# Side-chain edits to a minibinder for a PIN-family toxin

A glutamate stands out at the site studied here, presenting a negative charge from a helix rich in alanine and leucine. Beside it lie a largely nonpolar C-terminal helix bearing a lysine, and loops that supply an aspartate and a histidine. This surface belongs to the target, the PIN-family toxin component of a toxin-antitoxin system from Alphaproteobacteria.

Target sequence: MIVVVDTSVIISAALKRDSPPDLALEAALSPHNQMIISREVRDEYREVLFRPKFDRFAPVARRAQLLDTLVDAAILISVTIDIHECADPKDDKYLALAHAGRADVIVSSDDHLLRLHPWRGIAILNPKNFIARAAITPG

The binder is a 68-residue miniprotein with three helices, and it initially has no reliably predicted position on the target.

Starting sequence: QLSEAARAELRALLRRLREAISSSSDPSRVAEAYIELVRFLKKNMGMRGRNVYFFIQRLLEADEDEDQ

Backbone model:
Amino acid sequence: MIVVVDTSVIISAALKRDSPPDLALEAALSPHNQMIISREVRDEYREVLFRPKFDRFAPVARRAQLLDTLVDAAILISVTIDIHECADPKDDKYLALAHAGRADVIVSSDDHLLRLHPWRGIAILNPKNFIARAAITPG
Amino acid sequence: QLSEAARAELRALLRRLREAISSSSDPSRVAEAYIELVRFLKKNMGMRGRNVYFFIQRLLEADEDEDQ
């Protein structure tokens, strides 16, 4: 599957090892899946991962290593389209990325994104539902 | 190399996952059974999460022996 991952899932994965968000991210990075990013999504990952409020939960070095892993493993998609469909406009970038990159799924814990499922043939799944789909999907 | 006790736990985790897949319309039950199996394989076999999903698919395709 071609996979887009919401920044909230990335943060949750960084903060708690072996949580459903962390295991969903590991599945998205597995050989049978391909994670995609855009410049806007990558920049948001960096901005949010390095907020000082996370220092008490995960070392800066670990969060930096996670970002490096994501940037190295994901395919960067050039997004030239505008989409304005989310109640929170900051979430439109995940829809734009998913459409431009022909994603099969967006993984998110955000109810505003989840209620759009399915969107233009793209599934929008929480971490647990993505894990279940990955479990039964042939590579 | 798994111990006899670890092999028994692996069979129980696989059985629970197969039951969740076959009898449940609730994706949360499938996900929970799958997550427990993933955690077991990482702890007991040193598997990386990215490869564990392929390995579980192979385990699910294997015939189940009632005498195991």

All structures and effects on binding described here are calculated, and none is measured. Each trial is made from, and compared with, the best design so far, called the baseline. Residues belong to the binder unless identified as the target's.

## 1. S28E, F54A and F55E

Together, S28E, F54A and F55E are predicted to improve binding. The binder now adopts a defined position, in which E28 on helix 2 lies against target K128 and forms a salt bridge with it. On helix 3, A54 only grazes target H32 and E55 makes no lasting contact. Either the new charge pair or the removal of two bulky rings could be responsible. All three edits enter the baseline.

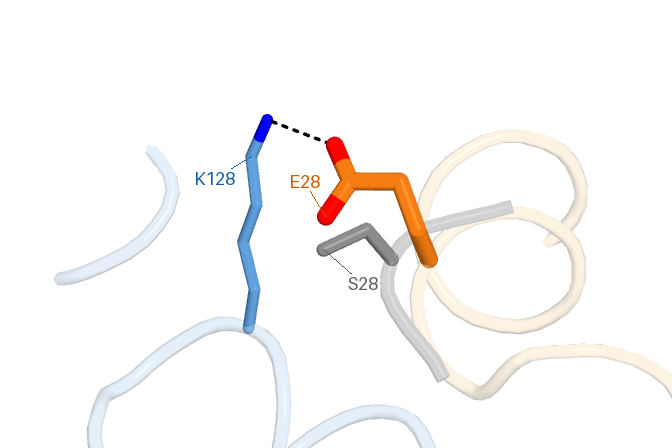
S28E beside target K128, with the old side chain in gray, the new one in orange and the target in blue. Dashes in these pictures mark polar contacts in a single prediction; only those that persist from model to model count as bonds in the text.

## 2. Y53I, A54F and Q57A

With Y53I, A54F and Q57A, all on helix 3, predicted affinity is lower. In the baseline, Y53 rests against target A27, S30, H32 and A134 and hydrogen-bonds to the backbone of the last, whereas A54 and Q57 merely skim the surface. The variant cannot be placed reliably. Losing the broad ring is a plausible cause, although the edits cannot be separated.

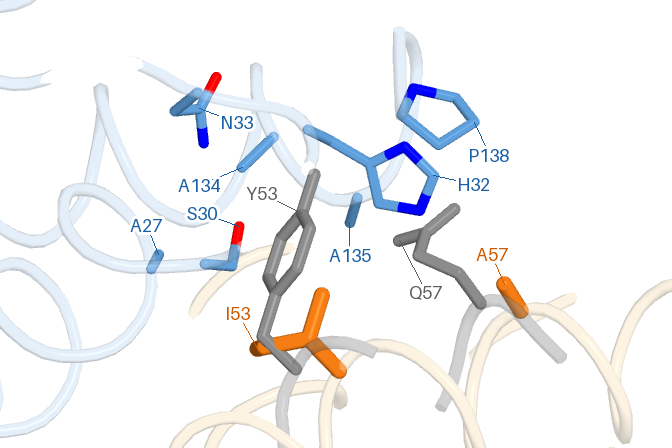
Y53I and Q57A among target A27, S30, H32, A134 and A135.

## 3. V30P and I35M

The helix 2 edits V30P and I35M are predicted to be deleterious. Beforehand, V30 meets target A132 and I35 meets target P20 and L23; afterwards, the binder's position is uncertain. Proline lacks a backbone amide hydrogen and may distort the helix, while flexible methionine may fit the nonpolar patch less snugly than isoleucine.

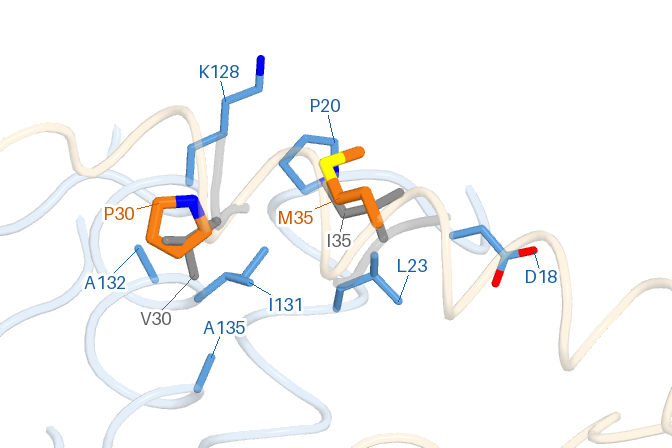
I35M and V30P facing target P20, L23, I131 and A132.

## 4. K42I and Q57N

Combining K42I with Q57N is predicted to destabilize the complex severely. K42, on helix 2, forms salt bridges with target D18 and E26, which isoleucine cannot do. Q57 only brushes target H32, A134, A135 and P138, so the lost charge is the more obvious suspect, but the variant yields no dependable structure in which to check this.

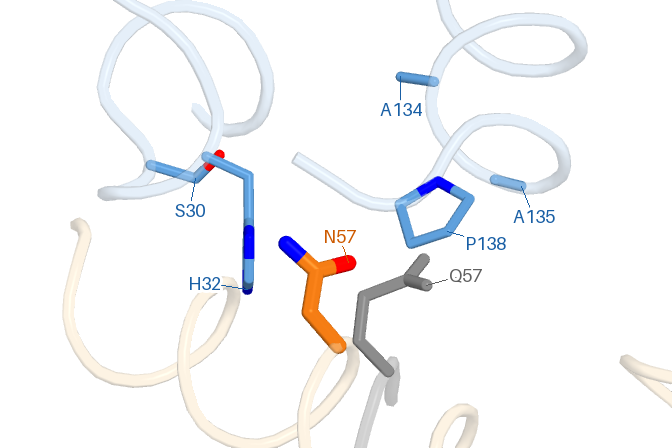
Q57N near target H32, A134, A135 and P138.

## 5. I21V and Q57E

I21V and Q57E are predicted to impair binding, and the docking becomes uncertain. I21 reaches from helix 1 to target A135 and I136, a distance that the smaller valine may span less well. Glutamate keeps the shape of Q57 but exchanges a hydrogen-bond donor for a negative charge beside mostly nonpolar residues. Either change could be costly.

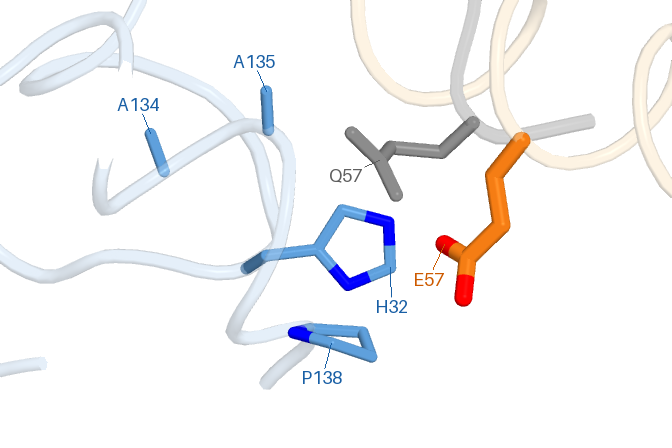
Q57E with target H32, A134, A135 and P138.

## 6. Y34M, K42V and N51R

The modelled interface deteriorates with Y34M, K42V and N51R, leaving no well-defined arrangement. Three contact points change at once: Y34 of helix 2 against target I131, the two salt bridges of K42, and loop residue N51, which touches target E26 and hydrogen-bonds to its backbone. Valine cannot replace the lysine's charge, but its share of the loss is unknown.

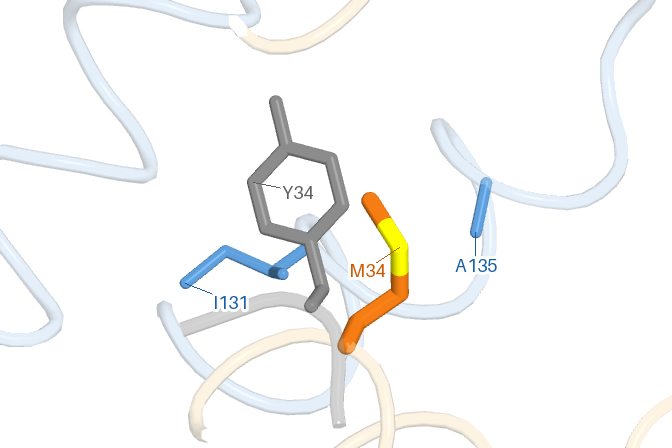
Y34M opposite target I131 and A135.

## 7. P27N and A31Q

Predicted affinity is much lower after P27N and A31Q. Early in helix 2, P27 lightly touches target N129 and A132, and A31 sits against target K128. Glutamine may be too large for a space occupied by a methyl group, and the proline may help define the start of the helix. Both ideas are tentative, since the variant has no trustworthy placement.

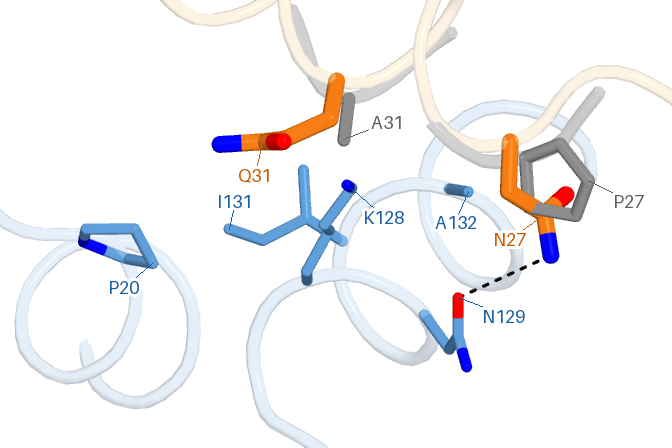
A31Q and P27N near target K128, N129, I131 and A132.

## 8. V30I and V38A

V30I and V38A are predicted to stabilize the complex greatly. Both helix 2 positions keep their partners, target A132 for the larger I30 and target L23 for the smaller A38. The gains appear elsewhere: I35 now reaches target K128, and the backbone of V52 on helix 3 hydrogen-bonds to target E26. Redistributing bulk along helix 2 may let the binder seat more closely. The two edits share the credit and are carried forward.

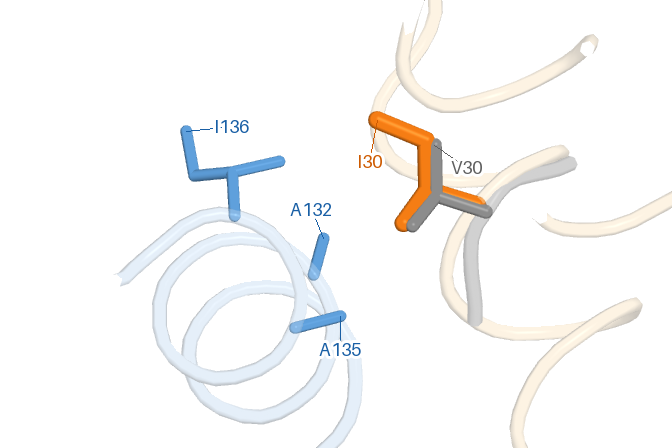
V30I beside target A132, A135 and I136.

## 9. I21T and K42L

The pair I21T and K42L is predicted to be deleterious. T21 retains the contact with target I136, though with a more polar side chain. L42 still touches target D18, but the salt bridges to target D18 and E26 disappear. Nonpolar contact seems a poor substitute for a positive charge between two carboxylates.

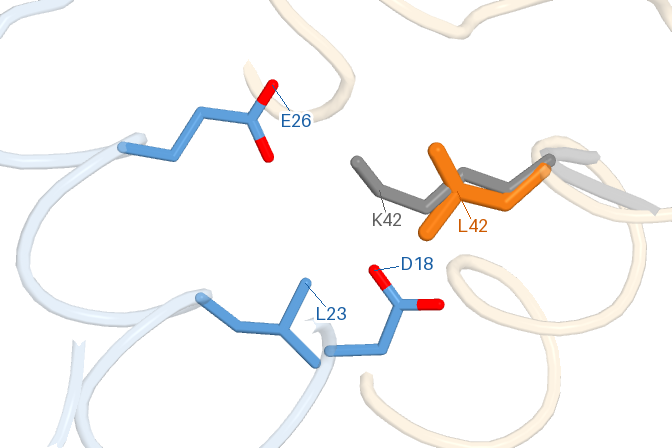
K42L with target D18, L23 and E26.

## 10. R39A, R50F and E61D

R39A, R50F and E61D are together predicted to be neutral. On helix 2, A39 gives up the arginine's contact with target D18 and the hydrogen bond to its backbone. Loop position 50 still just grazes target E26, and position 61 on helix 3 loses a faint contact with target G139. V52 gains packing against target E26, while I35 withdraws from target P20, K128 and I131. The contacts do not explain why these losses cost so little. The baseline is retained.

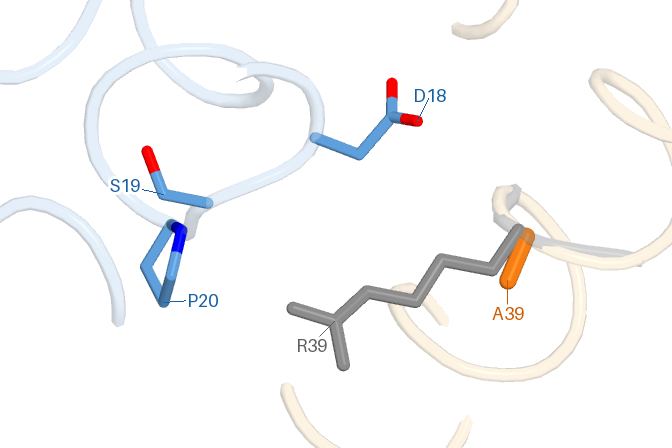
R39A next to target D18, S19 and P20.

## 11. Y34W and N51D

Introducing Y34W and N51D is predicted to impair binding. The larger W34 covers target A135 as well as I131. D51, however, loses the asparagine's packing and hydrogen bond with target E26, and the neighboring V52 backbone bond also goes. Repulsion between the two carboxylates may outweigh any benefit from the tryptophan.

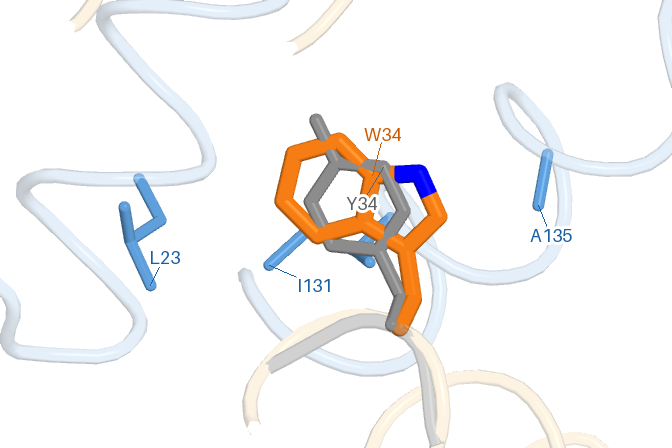
Y34W facing target L23, I131 and A135.

## 12. Y34R and V52I

With Y34R and V52I, the modelled interface deteriorates sharply and the binder has no credible position. Arginine puts a charge where the ring lay on target I131, probably a poor match for that hydrophobic surface. V52 binds target E26 through its backbone, which isoleucine shares, although extra bulk could disturb the geometry.

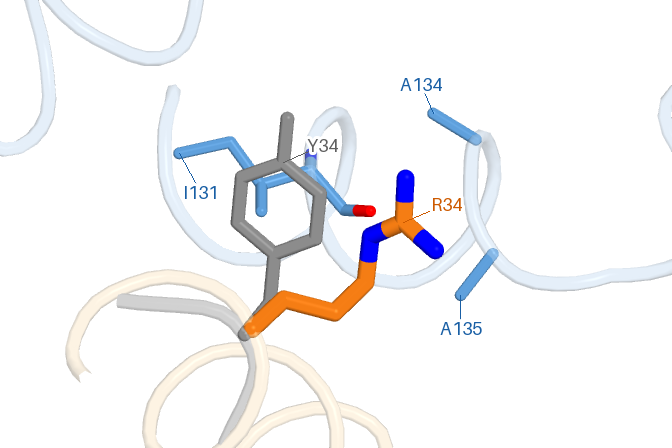
Y34R near target I131, A134 and A135.

## 13. I21T and K42M

I21T with K42M gives a far lower predicted affinity. As in trial 9, T21 stays on target I136, and position 42 touches target D18 without either salt bridge. Here N51 also loses its packing and hydrogen bond with target E26. Since the two variants differ only at position 42, methionine appears less suitable than leucine, perhaps because it unsettles the nearby loop.

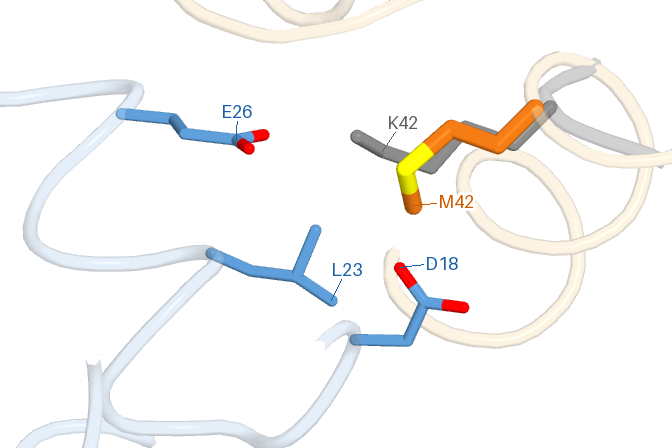
K42M among target D18, L23 and E26.

## 14. K43R and Y53F

Predicted affinity is higher with K43R and Y53F. Position 43 on helix 2 has no persistent target contact before or after. F53 keeps the ring against target A27, S30, H32 and A134, giving up the hydroxyl's hydrogen bond. V52 gains packing on target E26 and Q57 on target H32, while K42 and N51 lose packing on target D18 and E26, respectively. Helix 3 may settle better without the hydroxyl, though an indirect effect of R43 remains possible. Both edits join the baseline.

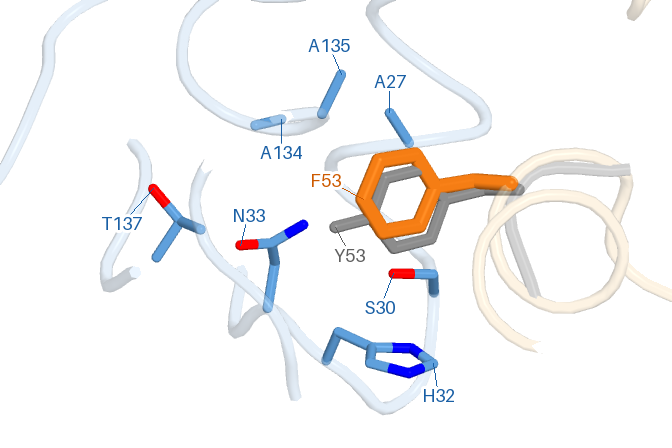
Y53F surrounded by target A27, S30, H32 and A134.

## 15. S24G and A62E

S24G and A62E leave predicted affinity essentially unchanged. Both positions lie in loops, and neither engages the target with its old or new residue, which probably explains the tolerance. Neither edit is kept.

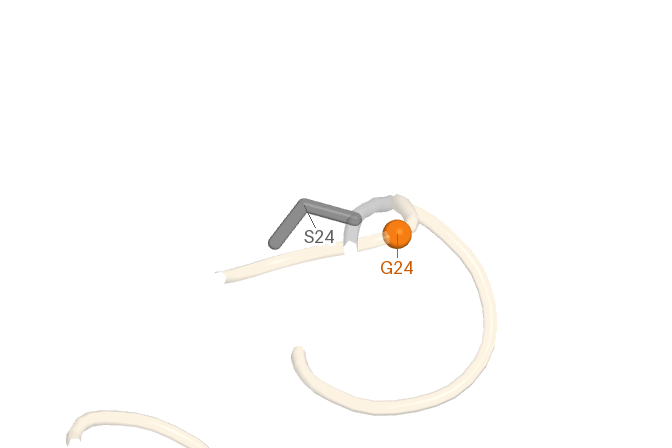
S24G, with no target residue close enough to be drawn.

## 16. S24G, N51M and Q57G

The combination of S24G, N51M and Q57G is predicted to be strongly deleterious. Position 24 remains out of contact. N51 had touched target S30 and hydrogen-bonded to the backbone of target E26; Q57 had touched target H32 and hydrogen-bonded to the backbone of target A135. Their replacements do none of this. I35, A38 and V52 also lose contacts, and gains at Y34, K42 and R50 apparently cannot make up for the two missing amides.

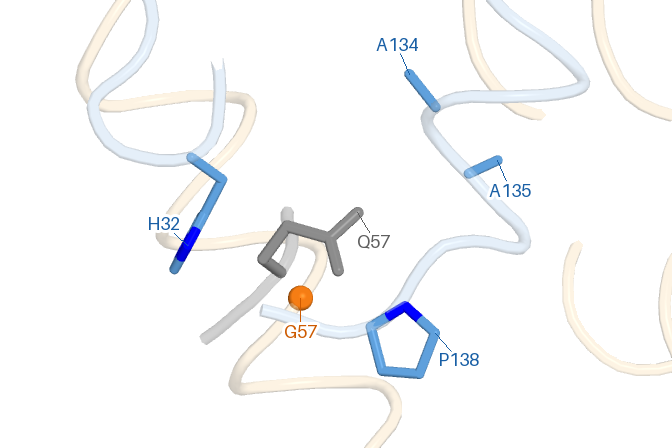
Q57G beside target H32, A134, A135 and P138.

## 17. Q57G and E64A

Q57G and E64A are predicted to destabilize the complex markedly. Loop position 64 is off the interface in both forms, which points to the glycine. The contacts of Q57 vanish, and F53 leaves target S30, H32 and A134 while gaining target L23. New contacts from Y34 to target A135 and from K42 to target L23 do not compensate. Glycine both removes the side chain and favors flexibility, so it may loosen helix 3.

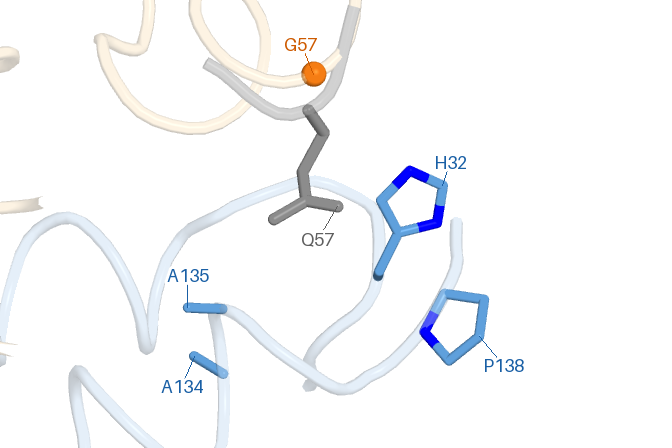
Q57G opposite target H32, A134, A135 and P138.

## 18. I30T and F53L

The net effect of I30T and F53L is predicted to be neutral. T30 still meets target A132, and L53 keeps all the ring's partners except target H32. A31 gains target I131, Y34 gains target A135, and E32 forms a salt bridge with target K128. These additions may offset the loss of both hydrogen bonds from N51 and V52 to target E26, and of the N51 contact with target S30. The baseline stands.

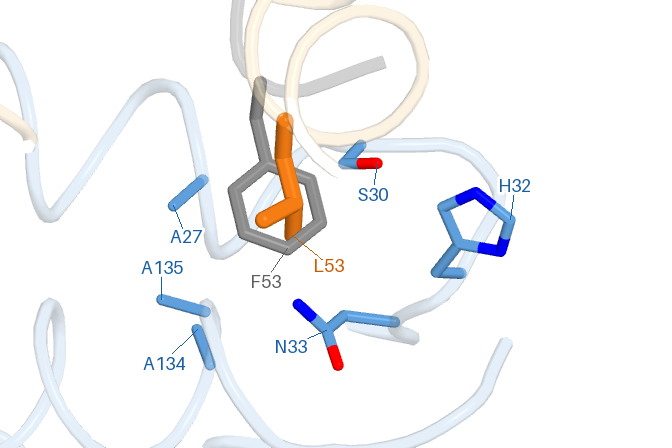
F53L among target A27, S30, H32 and A134.

## 19. E32D and Q57G

E32D and Q57G are predicted to impair binding. On helix 2, D32 forms a salt bridge with target K128 that the baseline's E32 lacks, and A31 and Y34 gain target I131 and A135, respectively. Yet G57 again loses the glutamine's contacts, and F53 shifts as in trial 17. The smaller penalty here suggests partial compensation by the new charge pair.

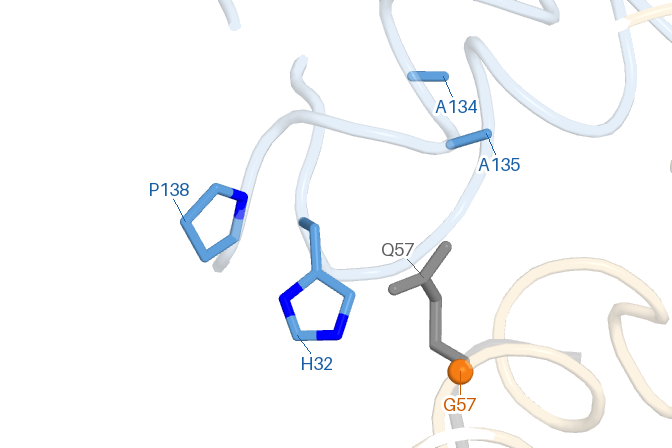
Q57G with target H32, A134, A135 and P138 nearby.

## The final design

The best design is that of trial 14, carrying S28E, V30I, V38A, K43R, Y53F, F54A and F55E. Its interface is modelled with confidence, and its predicted affinity is much higher than that of the starting design.

Final sequence: QLSEAARAELRALLRRLREAISSSSDPERIAEAYIELARFLKRNMGMRGRNVFAEIQRLLEADEDEDQ

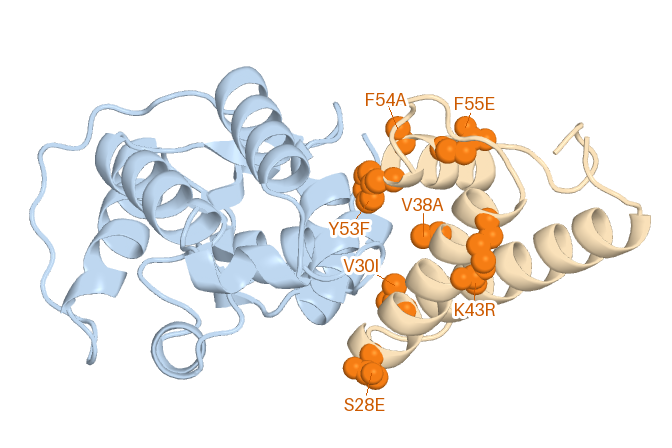
The whole final complex, with the target in pale blue, the binder in pale orange and side chains that differ from the start as orange spheres.

## What the target wants from a binder

The predictions favor a nonpolar center with closely matched side-chain sizes. On helix 2, I30 meets target A132, the small A31 meets target K128, the aromatic Y34 covers target I131, and I35 and A38 share target L23. Helix 1 adds I21 against target I136. Position 53 suits a hydrophobic residue between target A27, S30, H32 and A134, and needs no hydroxyl.

Around this center, the models favor complementary charges, E28 for target K128 and K42 for target D18 and E26. They also favor neutral amides at positions 51 and 57, which hydrogen-bond to the target backbone at E26 and A135, supported by the V52 backbone bond to target E26. R39 contacts target D18 but appears dispensable.

The predictions argue against a nonpolar residue at position 42 and against replacing Q57, since every such variant fares worse. More tentatively, because each occurs only alongside other edits, they disfavor smaller residues at 21, proline at 30, bulk at 31, and charge at 34 or 51. Added contacts alone are a poor guide, as several variants gain some while their predicted affinity falls.